Engineer: The target is a bacterial Ig-like domain-containing protein from Bacillota, possibly a single domain of it: MNDFEGVSMSVVEESISKTGVTVVIENDSEKEMEYGESYALEKKINGRWYKVPIILKGNHGFEAIAYTVPPSSAVEWKTSWNGLYGTLKNGEYRIVKDVMDFREAGDYDKYNLAAEFEINE

The starting nanobody, numbered sequentially along its chain, is: DVQLVESGGGLVHPGGSLRLSCAASGRTSSLLDMGWFRQAPGKDREFVAAIRLGIGKTYYADSVQGRFTISRDNDKNSVYLQMNSLKPEDTAVYYCAASETYTKLSAAEEYAYWGRGTQVTVSS

A model of the two together, with the target as the first chain:
């Protein structure tokens, strides 16, 4: 988790809601990083992280769209999770997202970024 | 349409402290990054500190790390630079800068808006 030096993800504080969030992915490395639409939510309960249950029934997945974060840059990425996770209750959460050091087909490494946030409505 | 006004500069002895303020007005909701730069006579302008407003994350030049602290108020209209353990080498005009895009924070050319500066003098 947060396992690539120079690449991080943080939550935009004013964007926090029960149904979505905006994050900033910062790339202070010399590598171009890729990310897509996939993410997961976890809730902190008694000091431990648990997956937030998915409420969507049947097949579900994320669009196969890739975005880039150039070296020495930052980007915003926004999500609304109400269809996948519903409306979240108050509590401590984190959003988990993969980023990739993509060089070519079959030659990439995947890393996990996490950003914590709290819902206090 | 964004205006930046610095304040809080002055004369201080070595080891002393000063707090600079930068007040932003106009279309401030569009600002994403704010920072401080400084320029001593005969030298190039250099990066001091920056903050990414939406996430509250702070960044510092090596020369000021551990001595200076950048912060913002809750409405993001003002940023501050707390300068502790001041040295004669910190003597400069300090400029506030702001950007409507995510910048390379140390690169002065990436900031669209600049204040007029405030003088800081550290002298015996």
């Amino acid at each position: 988790m947060n396992d690539f030096e120079g690449v991080s993800m943080s939550v935009v504080e004013e964007s926090i809601s029960k149904t979505g969030v905006t994050v900033v992915i910062e790339n202070d490395s010399e590598k171009e990083m890729e990310y897509g639409e996939s993410y997961a939510l976890e809730k902190k309960i008694n000091g431990r992280w648990y997956k937030v249950p998915i409420i969507l029934k049947g097949n579900h997945g994320f669009e196969a769209i890739a975005y880039t974060v150039p070296p020495s840059s930052a980007v915003e990425w926004k999500t609304s999770w109400n269809g996948l996770y519903g409306t979240l209750k108050n509590g401590e959460y984190r959003i988990v997202k993969d980023v990739m050091d993509f060089r070519e087909a079959g030659d990439y490494d995947k890393y996990n970024l996490a950003a914590e946030f709290e819902i206090n409505e | 349409d964004v205006q930046l006004v610095e304040s809080g500069g002055g004369l201080v002895h070595p080891g002393g402290s000063l707090r600079l303020s930068c007040a932003a007005s106009g279309r401030t909701s569009s600002l994403l990054d704010m920072g401080w730069f400084r320029q001593a006579p005969g030298k190039d302008r250099e990066f001091v500190a920056a903050i990414r407003l939406g996430i509250g994350k702070t960044y510092y030049a090596d020369s000021v790390q551990g001595r200076f602290t950048i912060s913002r108020d809750n409405d993001k209209n003002s940023v501050y630079l707390q300068m502790n353990s001041l040295k004669p080498e910190d003597t400069a005009v300090y400029y506030c800068a702001a950007s409507e895009t995510y910048t390379k924070l140390s690169a002065a050319e990436e900031y669209a808006y600049w204040g007029r500066g405030t003088q800081v003098t550290v002298s015996s």

Analyst: Every structure and outcome here is computed rather than measured, with each effect drawn from comparing predicted interfaces.

Engineer: The binder's I55, in CDR2, rests against the target's S10, V12 and V24. What does I55Q do?

Analyst: This design is expected to be a much weaker binder, and it has no reliable predicted pose. A polar amide probably suits the two valines poorly compared with isoleucine's hydrocarbon.

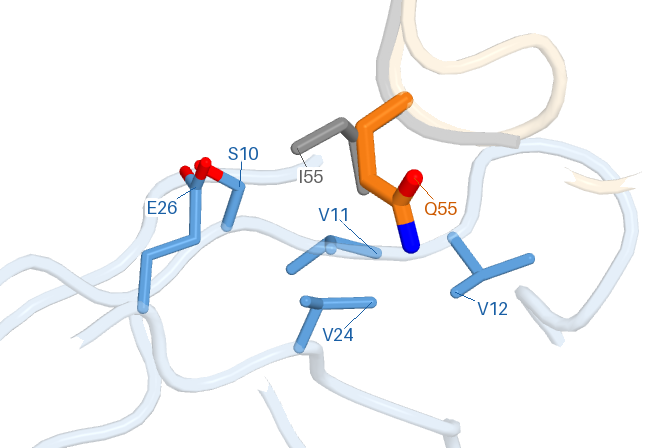
I55Q overlaid on the earlier pose near target S10, V12 and V24, with the old side chain gray, the new one orange and target residues blue. Only one of the repeated predictions is pictured each time, with dashes for its possible hydrogen bonds; a bond that most other predictions lack is treated as absent in the text.

Engineer: R52, also in CDR2, forms a salt bridge with target E26. How does R52T fare?

Analyst: The calculation strongly disfavors it and cannot place the binder with confidence. Threonine is short and neutral, so it presumably leaves that carboxylate without an important partner.

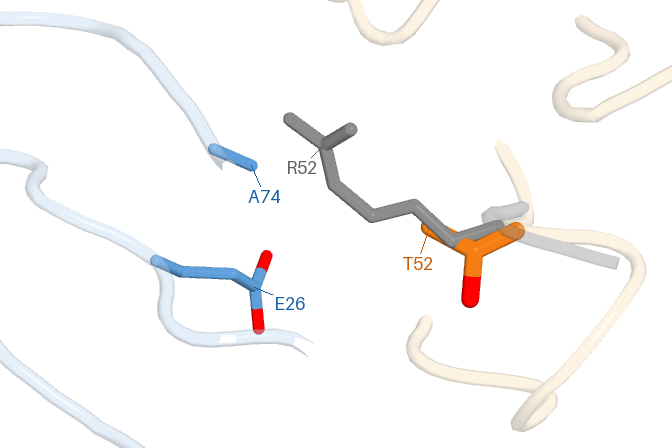
R52T overlaid on the earlier pose, with target E26 and A74.

Engineer: In CDR3, K104 lies against target S72. What about K104Y?

Analyst: It is expected to be a weaker binder. The pose is uncertain, so I can only suggest that a rigid ring fits less well than a flexible, charged chain.

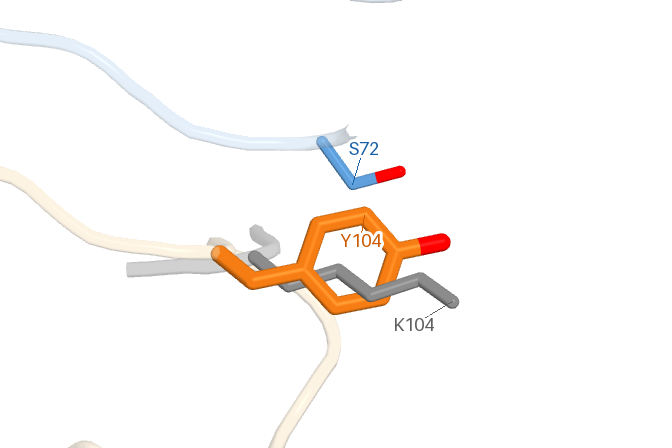
K104Y beside target S72.

Engineer: Y102, in the same loop, packs against target V24, A74 and E76 and hydrogen-bonds to E76. And Y102V?

Analyst: That replacement is heavily disfavored by the calculation, with no dependable pose. Valine likely cannot span the surface the ring covers, and it has no hydroxyl to offer.

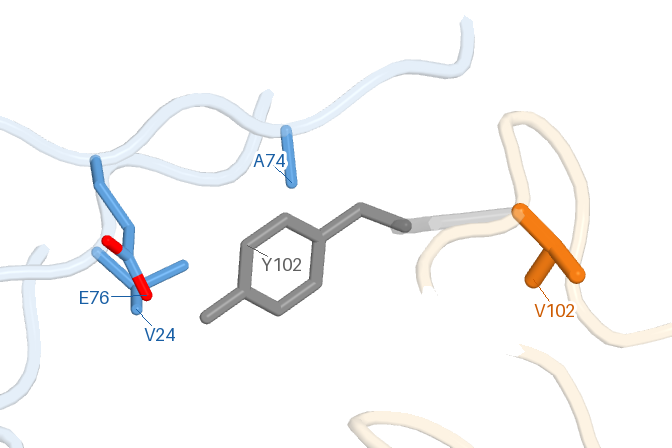
Y102V overlaid on the earlier pose, with target V24, A74 and E76.

Engineer: G54 in CDR2 makes a backbone-to-backbone hydrogen bond with target E13. What happens with G54R?

Analyst: The design is expected to be a stronger binder and becomes the running best. The arginine trades that backbone bond for packing on target V12 and salt bridges with E14 and E76. A long, positive side chain appears well suited to this acidic patch.

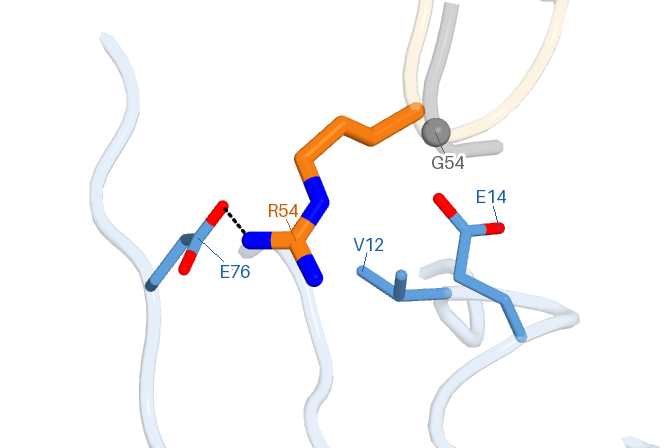
G54R with target V12, E14 and E76.

Engineer: With R54 in place, what does Y102F do to the ring that packs on target V24, A74 and E76?

Analyst: The calculation disfavors it. Phenylalanine keeps that packing and also touches target V75, but the hydrogen bond to E76 is gone. The hydroxyl seems to be worth more than the added contact.

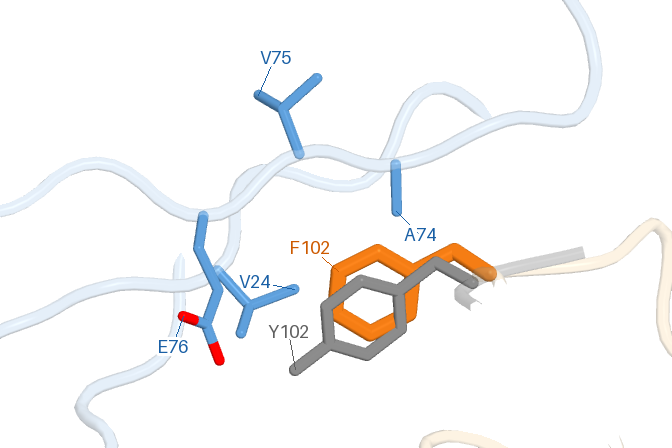
Y102F with target V24, A74, V75 and E76.

Engineer: G56, in CDR2, has no consistent contact with the target. How does G56S compare?

Analyst: It is favored by the calculation, so the running best now carries G54R and G56S. Serine makes no lasting contact either, leaving the gain unexplained by the interface. It may restrain the loop, since serine allows fewer backbone shapes than glycine.

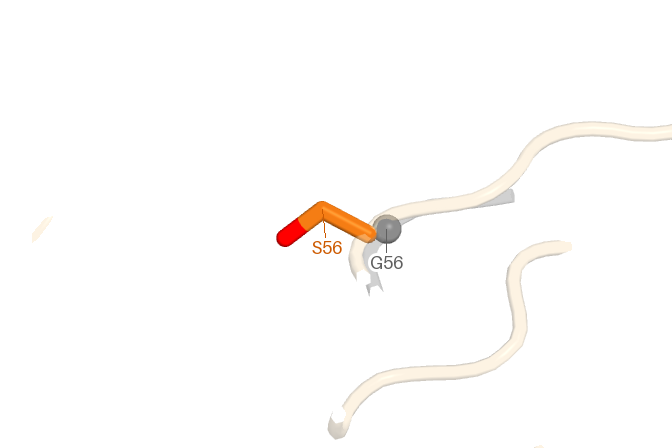
G56S, with no target residue near enough to be drawn.

Engineer: Y102 still packs on the same patch and hydrogen-bonds to target E76. What is the effect of Y102F on this background?

Analyst: A weaker binder is again expected. The ring covers target V24, A74, V75 and E76 without the hydrogen bond, and the binder's R54 also stops packing against E76. The hydroxyl may help hold that glutamate where both residues can use it.

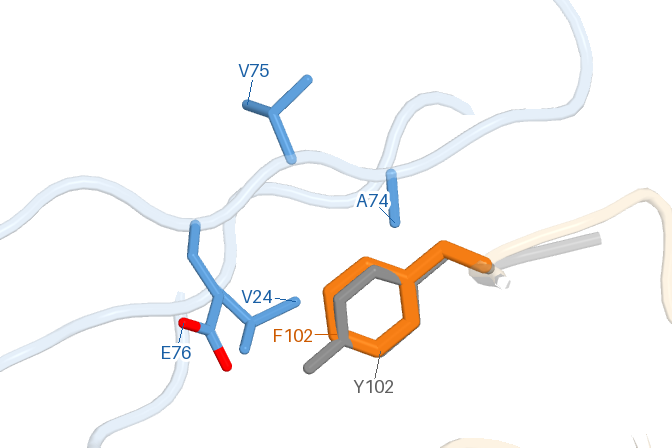
Y102F in the design carrying S56, with target V24, A74, V75 and E76.

Engineer: And if Y102W takes over that packing and hydrogen-bonding site?

Analyst: The calculation disfavors it by a wide margin. Tryptophan still lies on target V24, A74 and E76, but both the hydrogen bond and R54's packing on E76 disappear. Phenylalanine loses those too, so the larger penalty may reflect tryptophan's bulk.

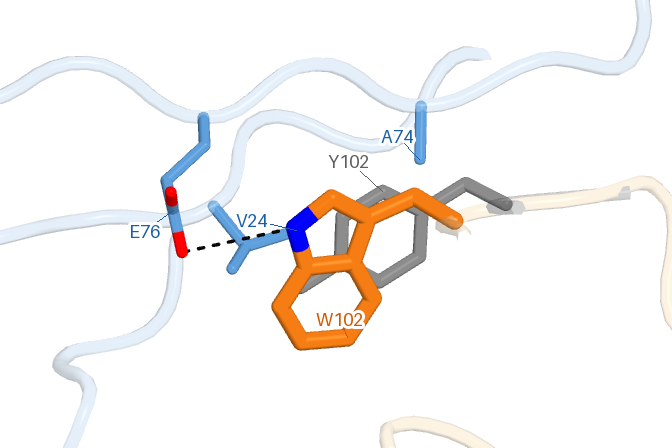
Y102W with target V24, A74 and E76.

Engineer: K57, in CDR2, hydrogen-bonds to target S8 and forms a salt bridge with E26. What comes of K57L?

Analyst: It is expected to be a far weaker binder, and no trustworthy pose emerges. Leucine can make neither interaction and would probably put a greasy group beside polar partners.

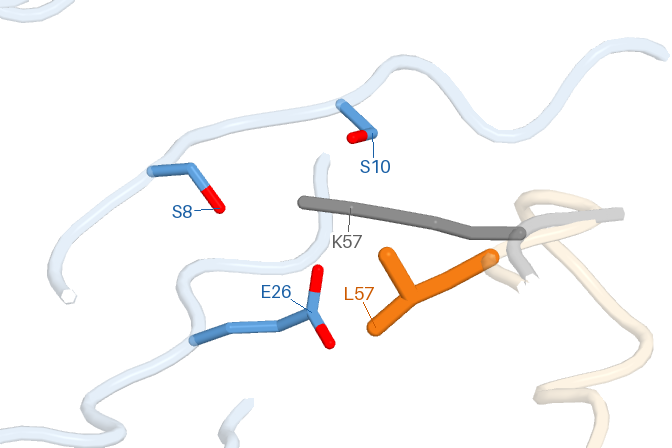
K57L overlaid on the earlier pose, with target S8, S10 and E26.

Engineer: In the running best, R52 both packs against target E26 and pairs with its charge. What about R52H?

Analyst: This design is disfavored by the calculation. Histidine packs on E26 and hydrogen-bonds to it, while the binder's K104 gains a backbone hydrogen bond with target S72. Those apparently fall short of replacing the salt bridge, histidine being mostly neutral.

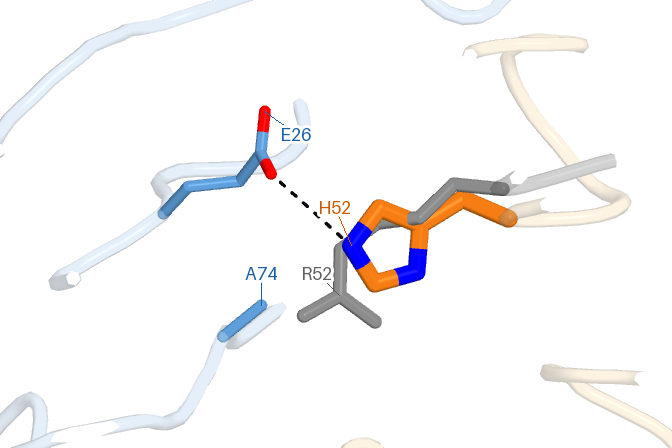
R52H with target E26 and A74.

Engineer: Returning to K104 and its contact with target S72, how does K104R do?

Analyst: Predicted binding is essentially unchanged, and lysine stays. Arginine also rests on S72, though R54 loses its packing on target E76. Either long, positive side chain seems acceptable here.

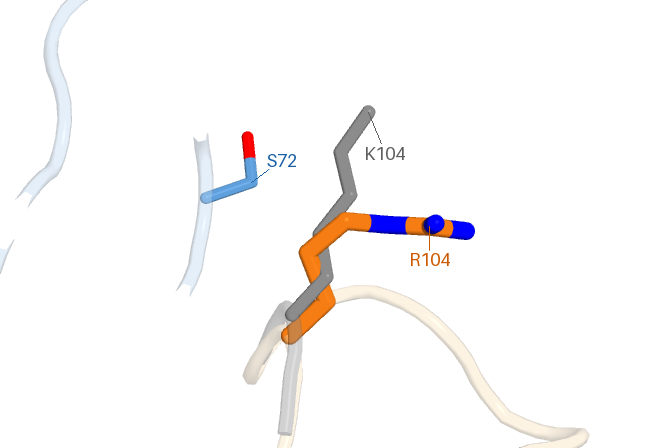
K104R beside target S72.

Engineer: Y59, in CDR2, hydrogen-bonds to target E26. What follows from Y59D?

Analyst: The expectation is a weaker binder. Aspartate has no stable target contact, and other contacts shift. The binder's K57 gains packing on E26 and a salt bridge with target D28 but loses its bond to S8. R52 stops packing on E26, and K104 leaves S72. A short, negative side chain probably cannot reach E26 and may repel it.

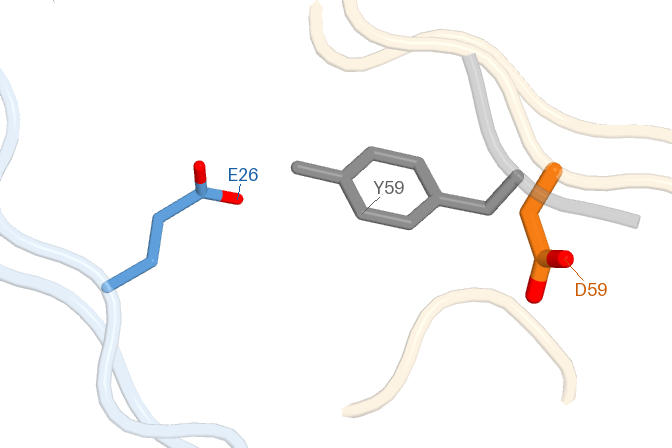
Y59D with target E26.

Engineer: What if K57T replaces the lysine that links target S8 and E26?

Analyst: The calculation disfavors that replacement. Threonine only grazes E26, with neither the salt bridge nor the bond to S8. It likely lacks both the reach and the charge.

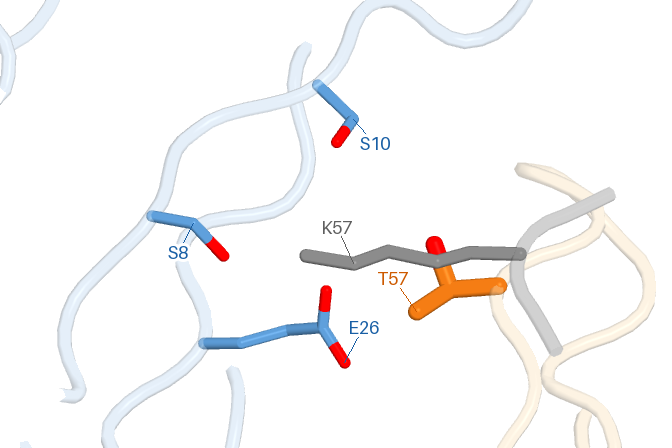
K57T with target S8, S10 and E26.

Engineer: T103, in CDR3, just brushes target S72. How does T103E fare?

Analyst: The calculation has no real preference, so threonine stays. Glutamate's contact with S72 is equally faint, although the binder's K104 gains a backbone hydrogen bond to that serine. The side chain at 103 seems to contribute little.

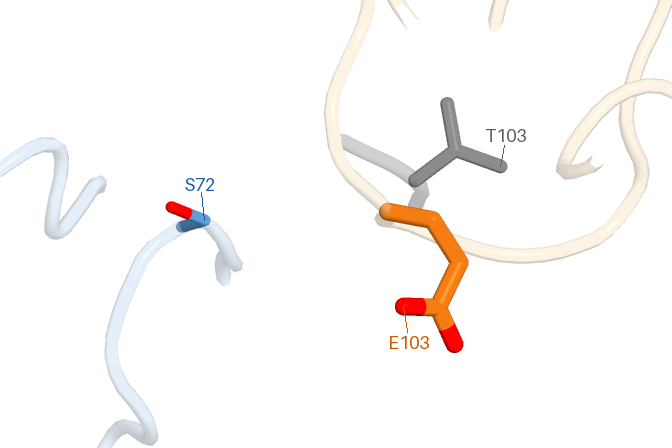
T103E beside target S72.

Engineer: And K57Q, in place of the lysine's bonds to target S8 and E26?

Analyst: It is expected to be a weaker binder. Glutamine makes only glancing contact with E26, despite being longer than threonine. Both polar replacements cost less than leucine, but all three suggest that this site prefers a positive charge.

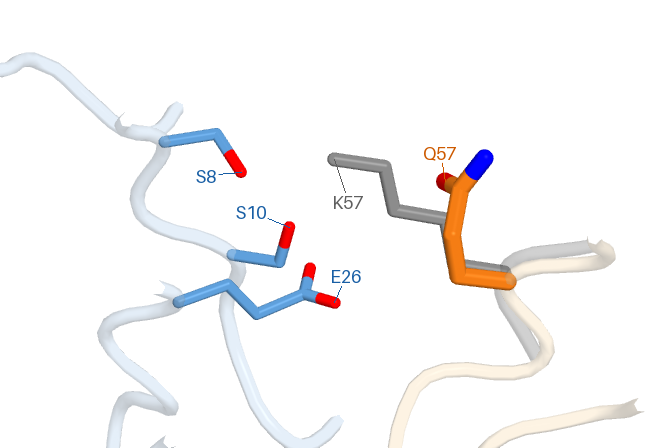
K57Q with target S8, S10 and E26.

Engineer: In the running best, R54 packs against target V12 and E76 and forms a salt bridge with E76. What does R54Y do?

Analyst: The design is sharply disfavored by the calculation. Tyrosine keeps the V12 contact but loses E76 entirely. That suggests arginine's advantage comes from engaging the glutamate, rather than simply filling space.

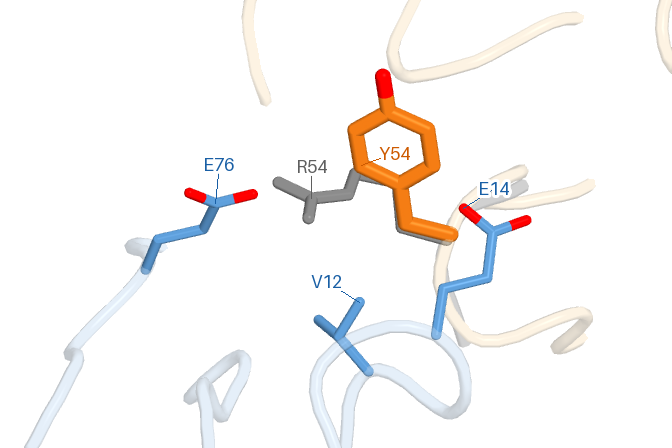
R54Y with target V12, E14 and E76.

Engineer: What about R52N, at the arginine that packs and pairs with target E26?

Analyst: A much weaker binder is expected, with the pose left unresolved. Like threonine, asparagine is probably too short and lacks the needed charge. Histidine's smaller penalty fits with its remaining hold on E26.

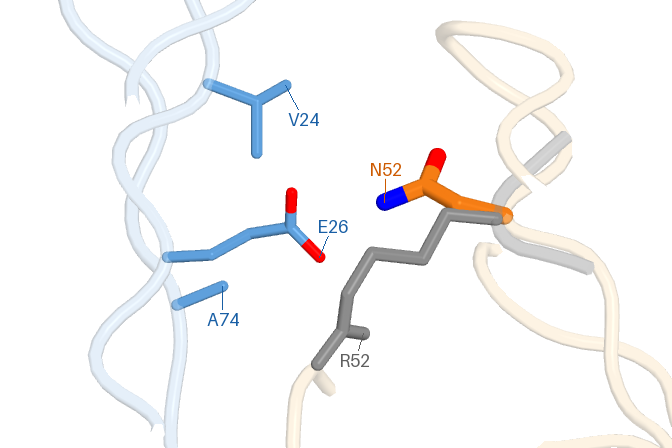
R52N with target V24, E26 and A74.

Engineer: Which design comes out best overall?

Analyst: The one carrying G54R and G56S. It is expected to be a much stronger binder than the start, though its predicted interface is only moderately confident. Its sequence is: DVQLVESGGGLVHPGGSLRLSCAASGRTSSLLDMGWFRQAPGKDREFVAAIRLRISKTYYADSVQGRFTISRDNDKNSVYLQMNSLKPEDTAVYYCAASETYTKLSAAEEYAYWGRGTQVTVSS

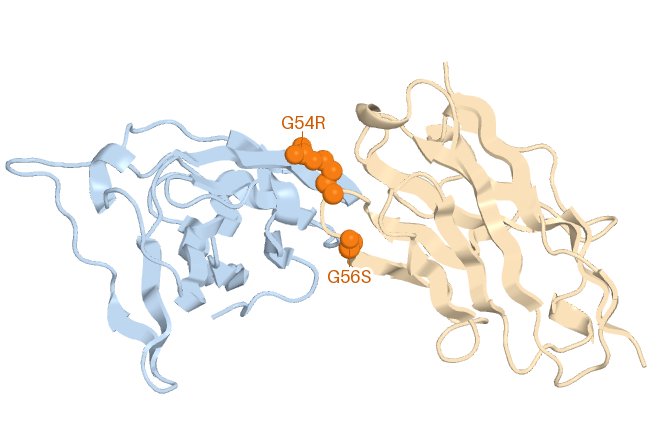
The whole final complex, with the target pale blue, the binder pale orange and the side chains that differ from the start as orange spheres.

Engineer: What does this target want from a binder?

Analyst: The predictions favor positive side chains that reach its glutamates, alongside well-fitted hydrophobic packing. Target E26 is met by the binder's R52, K57 and Y59, with K57 also bonding to S8. Target E76 is met by an arginine at binder position 54 and the tyrosine at 102, whose ring covers V24 and A74. The binder's I55 supplies nonpolar packing against target V12 and V24.

Serine is favored over glycine at binder position 56, without an evident contact. Position 104 accepts lysine or arginine, and 103 tolerates glutamate. The binder's framework K76 also forms a salt bridge with target E14, though no replacement tests its value.

The predictions argue against losing the positive charge at binder positions 52, 54 or 57, and against a polar amide at 55, an acid at 59 or an aromatic ring at 104. At 102, they prefer tyrosine to the smaller, larger and hydroxyl-free alternatives tried.